The target is an ADF-H domain-containing protein with the sequence: MNREVKVDTPEILEAYERVRSDKDETNWLLLSNASGKDKELTLTATGSGGLDELTSRFDEGQGQFGYVRVEYANDSESTRVKFVLVVWIGREVRGMRMRGVINETNEVKRVLSHFSFDIKTDDKAELKTADVVQKLRRAGGADYNGGRG

The starting design is a 65-residue minibinder with the sequence: QQLEELLREVMEFFMFFLLRDIREAGGNPEAIRQIIEQFQVEFIEVLLGLADDEDDEEEEEQQQQ

Computed backbone of the complex, before any changes:
């Protein structure tokens, strides 16, 4: 009977609030389904080293979710803060069903709901901080809040 | 609306997995055909709403067989 994906556990919610906070040095969190087929995402890491550090933790054998705070200079006197969700699907993962990953992603987006965009990828080269910052700049600072447009 | 957002998510994942598998097939036409046929089946299953109320959906489908 374990077809539901549980993302709103106290541990994950606390990490989410820390990444969202201007007063906490934690700026990324990592959710992994390391147990495989039991459909349970767990918080497996957090850190303060930004997108590059988060990216270094993605595993080619797992499907994982990263949520990261990205700060960048808006101009010479101001900084913007944006959030990005990364849906990591490692190249060595086998047996992943589309229905399952969609359900998992929907639950993650429902709980970690404040982000500018998500990136679905199997290639760490797509996650270079400079490239992600350029995408955030081109988005013009629009606020996407989980379909509340 | 929520249906439109769901469809966009389904399409994004469909394209992601399809393109990755086609890329790994190395241009083999028969492998590409098999990949497309498998993704079509899964796509239809998702669109027909088999994922709602997941507790009982698979049992009901076995009964209708």
């Amino acid at each position: 009977m374990n077809r539901e994906v549980k993302v709103d556990t106290p541990e994950i919610l606390e990490a989410y609030e820390r990444v969202r906070s201007d007063k906490d040095e934690t700026n990324w969190l990592l959710l992994s389904n390391a147990s495989g087929k039991d459909k349970e995402l767990t918080l497996t890491a957090t850190g303060s080293g930004g997108l590059d550090e988060l990216t270094s933790r993605f595993d080619e054998g797992q499907g994982q979710f990263g949520y990261v705070r990205v700060e960048y200079a808006n101009d010479s006197e101001s900084t913007r803060v944006k959030f990005v969700l990364v849906v990591w699907i490692g190249r060595e993962v086998r047996g992943m069903r589309m229905r399952g990953v969609i359900n998992e992603t929907n639950e993650v987006k429902r709980v970690l709901s404040h982000f500018s965009f998500d990136i679905k990828t199997d290639d760490k080269a797509e996650l270079k901080t400079a490239d992600v910052v350029q995408k955030l700049r081109r988005a013009g600072g629009a606020d996407y809040n989980g379909g509340r447009g | 609306q929520q249906l439109e957002e769901l469809l966009r998510e389904v399409m994004e994942f469909f394209m992601f997995f399809l393109l990755r598998d086609i890329r790994e097939a190395g241009g083999n036409p028969e492998a590409i055909r098999q990949i497309i046929e498998q993704f079509q089946v899964e796509f239809i299953e998702v669109l027909l709403g088999l994922a709602d109320d997941e507790d009982d959906e698979e049992e009901e489908e076995q009964q209708q067989q």

The site on the target has a helical side, where M96, M98, V101, I102 and T105 form a largely nonpolar surface leading to K109. Beside it lie strands carrying I89, D118, K120 and T121, and loops carrying G90 to R94 and D122. The binder lays its first helix across this site, while its second helix reaches target M98 and R99.

All structures and binding changes here are computed predictions, not measurements. Each round mutates the parent sequence, meaning the best design so far, and is compared with it.

## Round 1: F14E and F16K

The sequence containing F14E and F16K is predicted to bind about as tightly as its parent. Both mutations lie in the first helix. Binder F14 rests on target M98, and E14 keeps that contact while adding a hydrogen bond to the backbone of G95. Binder F16 covers target I89, K120, T121 and D122, whereas K16 forms a salt bridge with D122. The pose also shifts. New polar contacts may offset lost packing, but the two effects cannot be separated. The parent sequence stays.

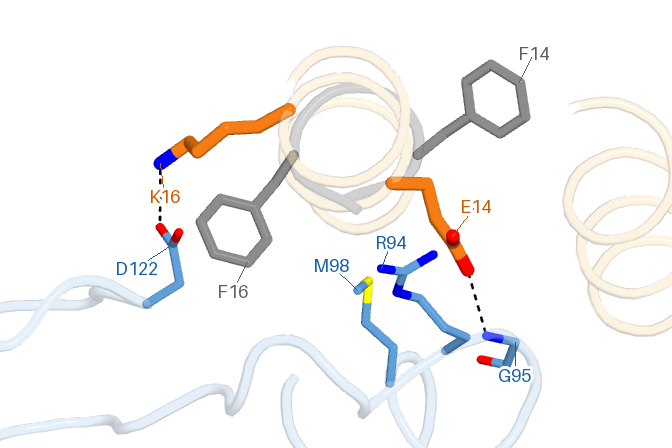
F14E and F16K near target R94, G95, M98 and D122, with the old binder laid onto the new pose, old side chains in gray, new ones in orange and target residues in blue. Here and below, any dashes link polar atoms that lie close in one sampled model; the text counts only contacts that most of the models share.

## Round 2: F13R

The F13R variant is predicted to bind far worse than the parent sequence. Binder F13, in the first helix, sits among target V87, I89, V101, I102, T105 and K120. With arginine there, the binder cannot be placed reliably. A likely reason is the cost of burying a charge in a mostly nonpolar pocket. The mutation is dropped.

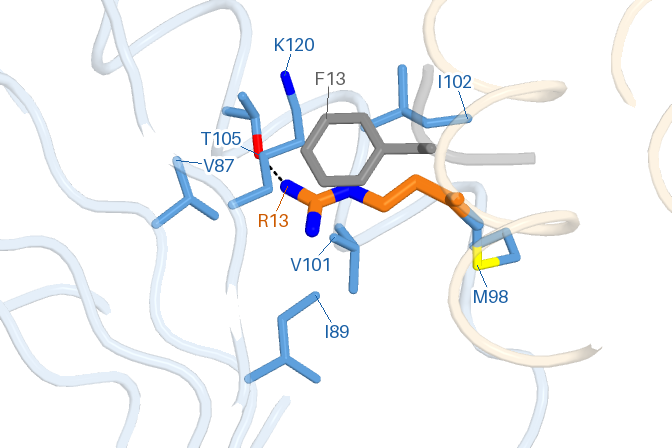
F13R with target V87, I89, V101, I102, T105 and K120.

## Round 3: F17M and E54A

Together, F17M and E54A are expected to be detrimental to binding. Binder F17, in the first helix, lies against target I89 and M96, while E54, in the second, has no lasting target contact. The variant has no dependable pose and is discarded. Replacing a rigid ring with a flexible chain is the more obvious suspect, although neither mutation is tested alone.

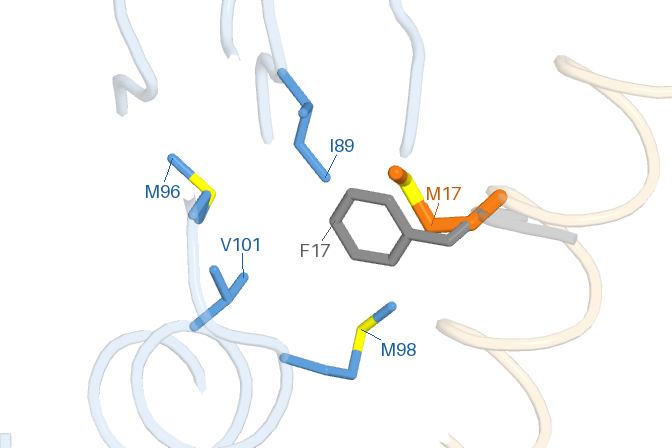
F17M with target I89, M96, M98 and V101.

## Round 4: Q1N and F13V

With Q1N and F13V, predicted binding improves greatly. Binder residue 1, at the chain's tip, has no stable target contact in either form. V13 keeps the phenylalanine's contacts with target V101, I102 and K120 but gives up V87, I89 and T105. The pose shifts: binder E9 now leans on T105 and K109, F17 exchanges M96 for V93, and V46 leaves R99.

A smaller hydrophobic side chain may let the helix seat itself better, though the contribution of Q1N is not isolated. Both mutations enter the parent sequence.

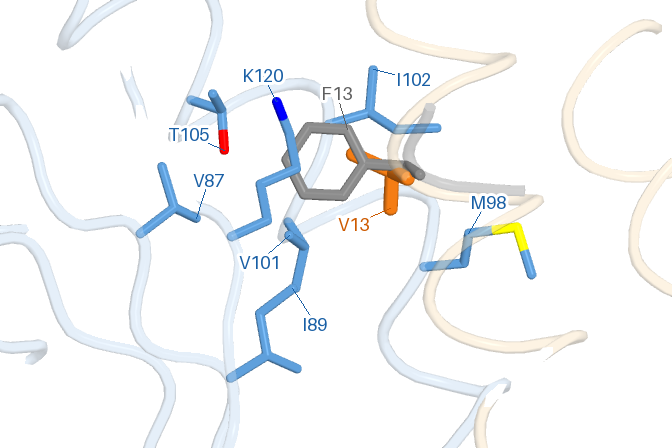
F13V with target V87, I89, V101, I102, T105 and K120.

## Round 5: E9D

Set against the new parent sequence, E9D gives worse computed binding. Binder E9, in the first helix, forms salt bridges with target K109 and K120, close to the like-charged D118. Aspartate retains these charge interactions but, being one methylene shorter, loses the contact with T105. A salt bridge from binder E24 to target R91 also disappears. The result suggests that charge pairing alone does not satisfy position 9, and E9 remains.

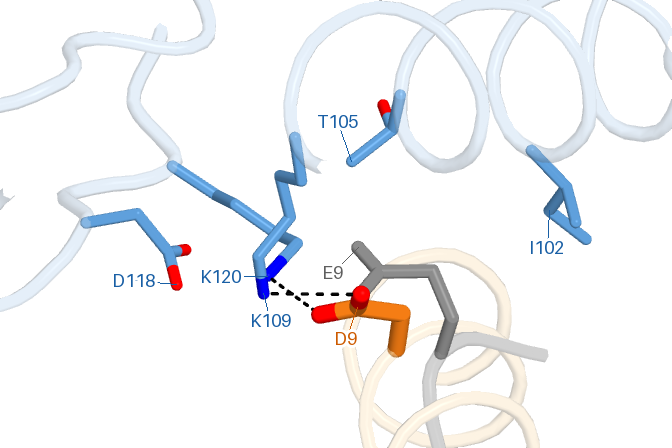
E9D with target T105, K109, D118 and K120.

## Round 6: E9T

E9T is predicted to help binding. Threonine gives up both salt bridges and the packing against target K109, but keeps the contact with T105 and removes the negative charge near D118. Read alongside E9D, this suggests that touching T105 without repelling D118 is worth more than the ion pairs, which often contribute little when water competes for them. T9 is carried forward.

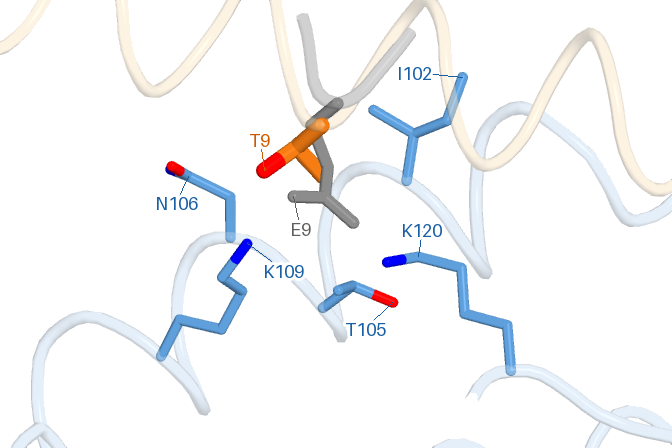
E9T with target T105, N106, K109 and K120.

## Round 7: E57Q

The sequence containing E57Q binds with essentially unchanged tightness in the prediction. Neither side chain at this second-helix position holds a contact with the target, which fits the outcome. Binder E5 gains contacts with target Y144 and G147, without evident benefit. The mutation is not kept.

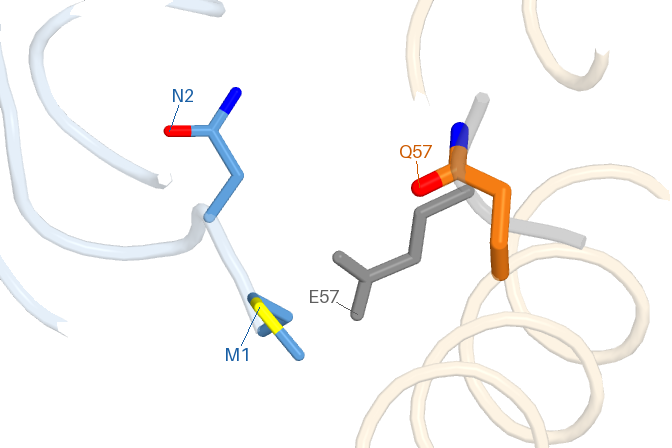
E57Q with target M1 and N2.

## Round 8: V13A

The V13A variant has far worse modelled binding than its parent. Valine touches target V101, I102 and K120, but alanine reaches only I102. Binder L6 also loses target N106, and binder F17 loses V93. Position 13 therefore seems to have a preferred size: phenylalanine may crowd the pocket, while alanine leaves it underfilled. V13 stays.

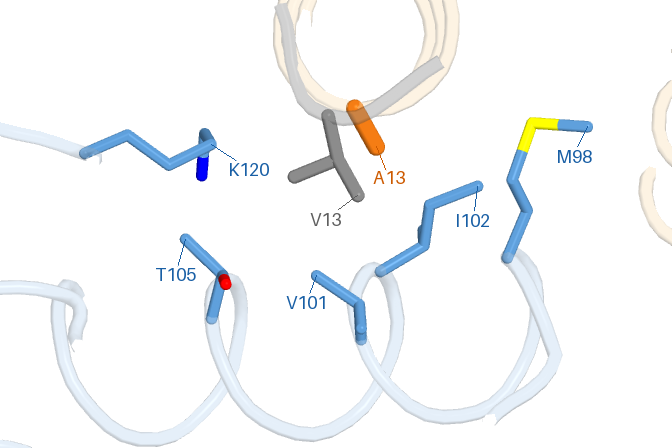
V13A with target V101, I102 and K120.

## Round 9: D21P

D21P is expected to be highly detrimental to binding. Binder D21, in the first helix, forms a salt bridge with target R94, and the proline variant yields no trustworthy pose. Proline removes the charge and also lacks the backbone NH needed for helical hydrogen bonding, so either effect could be responsible. D21 is retained.

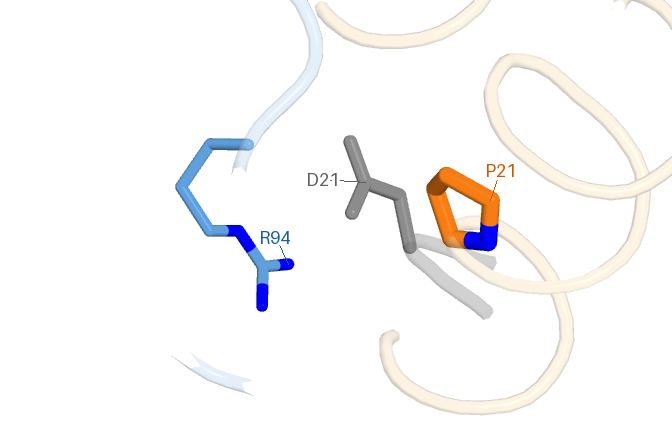
D21P near target R94, with the variant laid onto the earlier design's pose.

## Round 10: R20K

With R20K, predicted binding weakens sharply. Binder R20, in the first helix, hydrogen bonds to the backbone of target I89, G90 and V93 and pairs with D122, despite the nearby positive charge of R94. Lysine instead rests on R91 and bonds to its backbone. The salt bridges from binder D21 and E24 to target R94 are lost as well.

Since both residues are positive, the difference probably lies in arginine's guanidinium group, which can donate hydrogen bonds across a wider span. R20 stays.

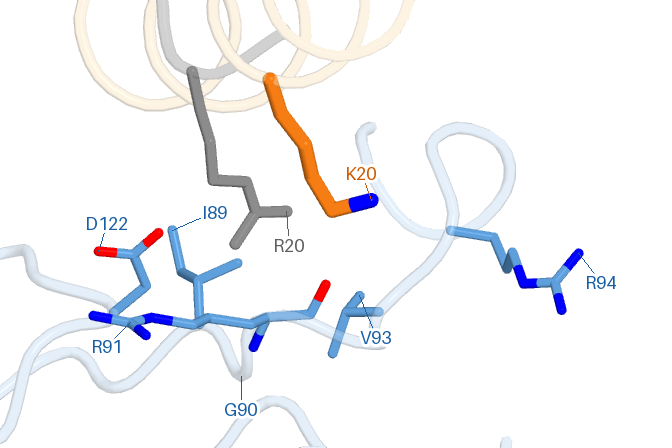
R20K with target I89, G90, R91, V93, R94 and D122.

## Round 11: T9S and R20M

Compared with the parent sequence, T9S with R20M gives far worse computed binding. No reliable pose emerges, so only the old contacts offer clues. Serine lacks a methyl group that may help binder T9 meet target T105, and methionine can reproduce neither the hydrogen bonds nor the salt bridge of R20. Round 10 makes R20M the likelier cause, but T9S may contribute. Neither is kept.

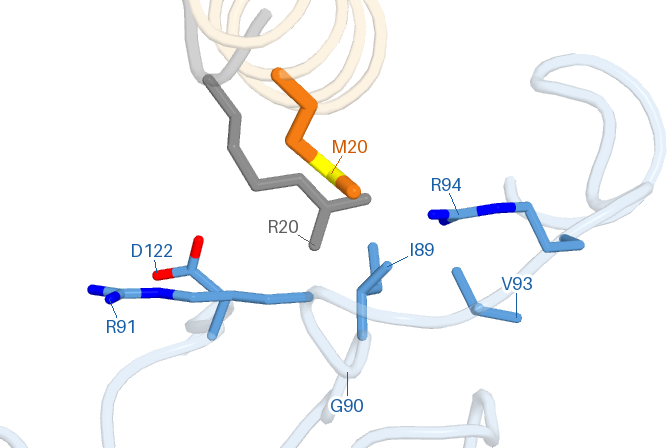
R20M with target I89, G90, V93 and D122.

## Round 12: R20K and Q62A

R20K combined with Q62A is predicted to hurt binding severely. Binder K20 again trades the arginine's network for contacts with target R91, and binder D21 loses its salt bridge with R94. Position 62, in the second helix, has no persistent target contact before or after. A new hydrogen bond from binder T9 to target K109 does not make up the difference. The result resembles R20K alone, and the parent stands.

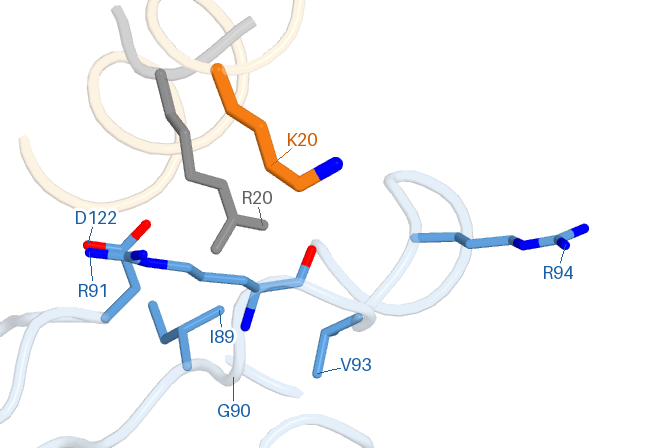
R20K with target I89, G90, R91, V93, R94 and D122.

## Round 13: F16H and E42M

The sequence containing F16H and E42M is predicted to bind much more loosely. Binder H16 still touches target I89, T121 and D122 but loses K120. In the second helix, E42 only grazes target G95, M96 and M98, whereas M42 settles against G95. Binder F17 also loses target V101.

A smaller, more polar ring may cover the strands less well. However, F16K was tolerated alongside F14E in an earlier parent, so the loss cannot be assigned to position 16 alone. Both mutations are dropped.

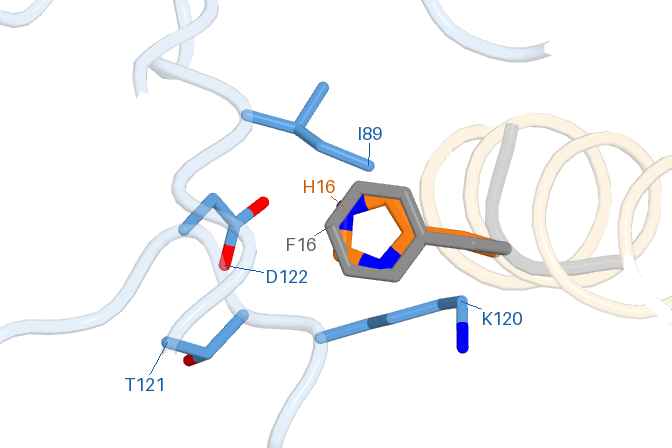
F16H with target I89, K120, T121 and D122.

## Round 14: F14A

The F14A variant is predicted to bind better than its parent. The phenylalanine lies against target M98, which alanine only brushes, so the contacts do not explain the gain. One possibility is that a bulky ring is unnecessary where binder F39 already covers M98. A14 joins the parent sequence.

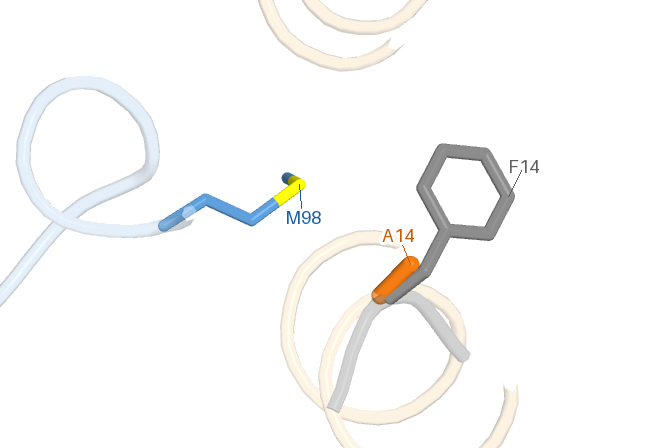
F14A with target M98.

## Round 15: T9I and R20S

T9I with R20S is expected to be strongly detrimental to binding. In this parent, binder T9 touches target T105 and hydrogen bonds to K109. Isoleucine loses that bond but spreads over I102, T105, N106 and K109. Serine at position 20 loses the backbone hydrogen bonds and scarcely reaches target D122, which now pairs with binder R23. Binder F17 loses V93 and G95, and D21 loses R94.

Removing the arginine probably outweighs any extra packing, leaving the value of T9I itself unknown. The parent is unchanged.

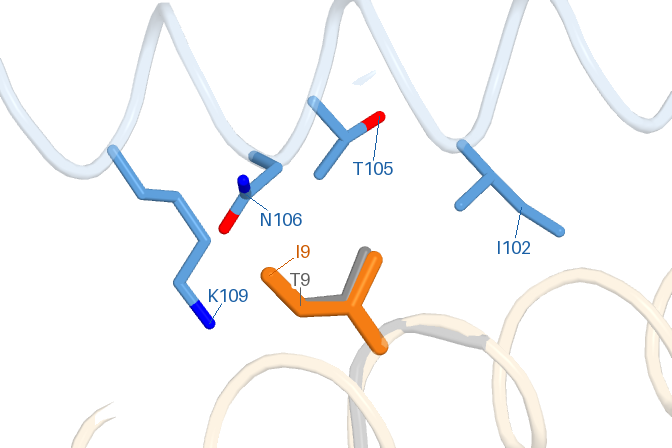
T9I with target I102, T105, N106 and K109.

## Round 16: F39Y

With F39Y, modelled binding weakens. Binder F39, in the second helix, rests on target M98. Tyrosine keeps this contact and extends to G95, while binder E42 loses G95 and A14 gains packing on M98. The added hydroxyl may displace E42 or be costly to bury without a hydrogen-bond partner. F39 is retained.

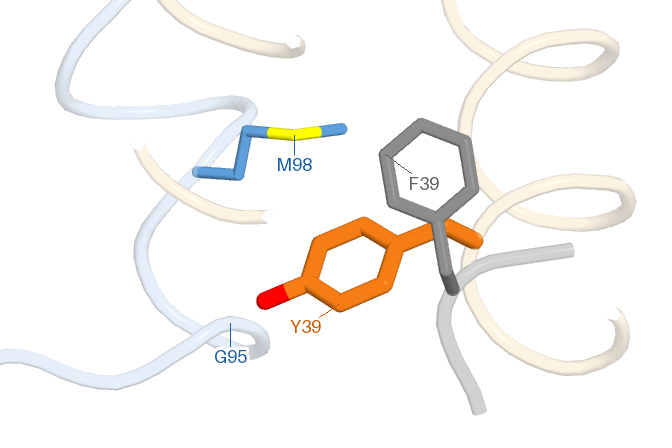
F39Y with target G95 and M98.

## Round 17: R20K

Against the parent sequence that now carries A14, R20K gives far worse predicted binding. Lysine touches target I89 and bonds to the backbone of G90 and R91, but lacks the arginine's hydrogen bonds to I89 and V93 and its salt bridge with D122. New contacts from binder T9 to target N106 and from F17 to R97 do not compensate. Positive charge alone again appears insufficient, and R20 stays.

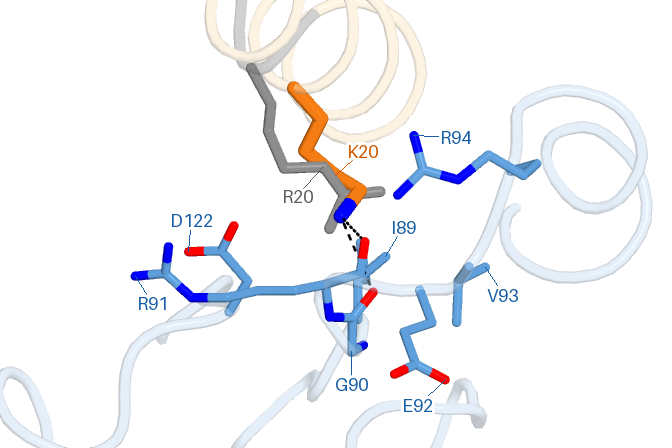
R20K with target I89, G90, R91, V93 and D122.

## The final design

The best design is the one from round 14, which carries Q1N, E9T, F13V and F14A and is predicted to bind far better than the start, with a confidently modelled interface. Its sequence is: NQLEELLRTVMEVAMFFLLRDIREAGGNPEAIRQIIEQFQVEFIEVLLGLADDEDDEEEEEQQQQ

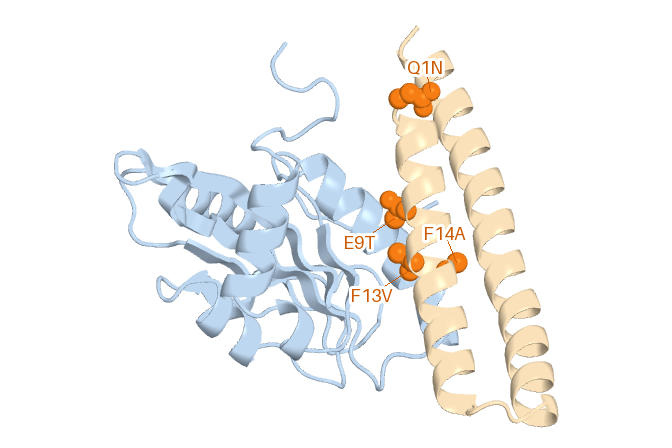
The final complex, with the target in pale blue, the binder in pale orange and side chains that differ from the start as orange spheres.

## What the target wants from a binder

The predictions favor a helix that combines closely fitted hydrophobic residues with an arginine anchor. Binder R20 ties the backbone of target I89, G90 and V93 to D122, and every variant replacing it fares far worse. Nearby, acidic binder residues D21 and E24 pair with target R94.

At binder position 13, the favored side chain is nonpolar and of moderate size, with valine fitting against target V101, I102 and K120. Position 9 does better with neutral threonine against target T105 than with either acid, and position 14 does better with alanine than with phenylalanine. Binder F16 covers the target's strands and F17 spans I89 to V101, although the evidence for keeping these rings comes only from paired mutations and is mixed for F16. From the second helix, F39, E42 and V46 cover the region around target M98, with phenylalanine preferred over tyrosine at 39.

The predictions argue against arginine or alanine at position 13, aspartate at 9, proline at 21, and replacing R20 even with lysine.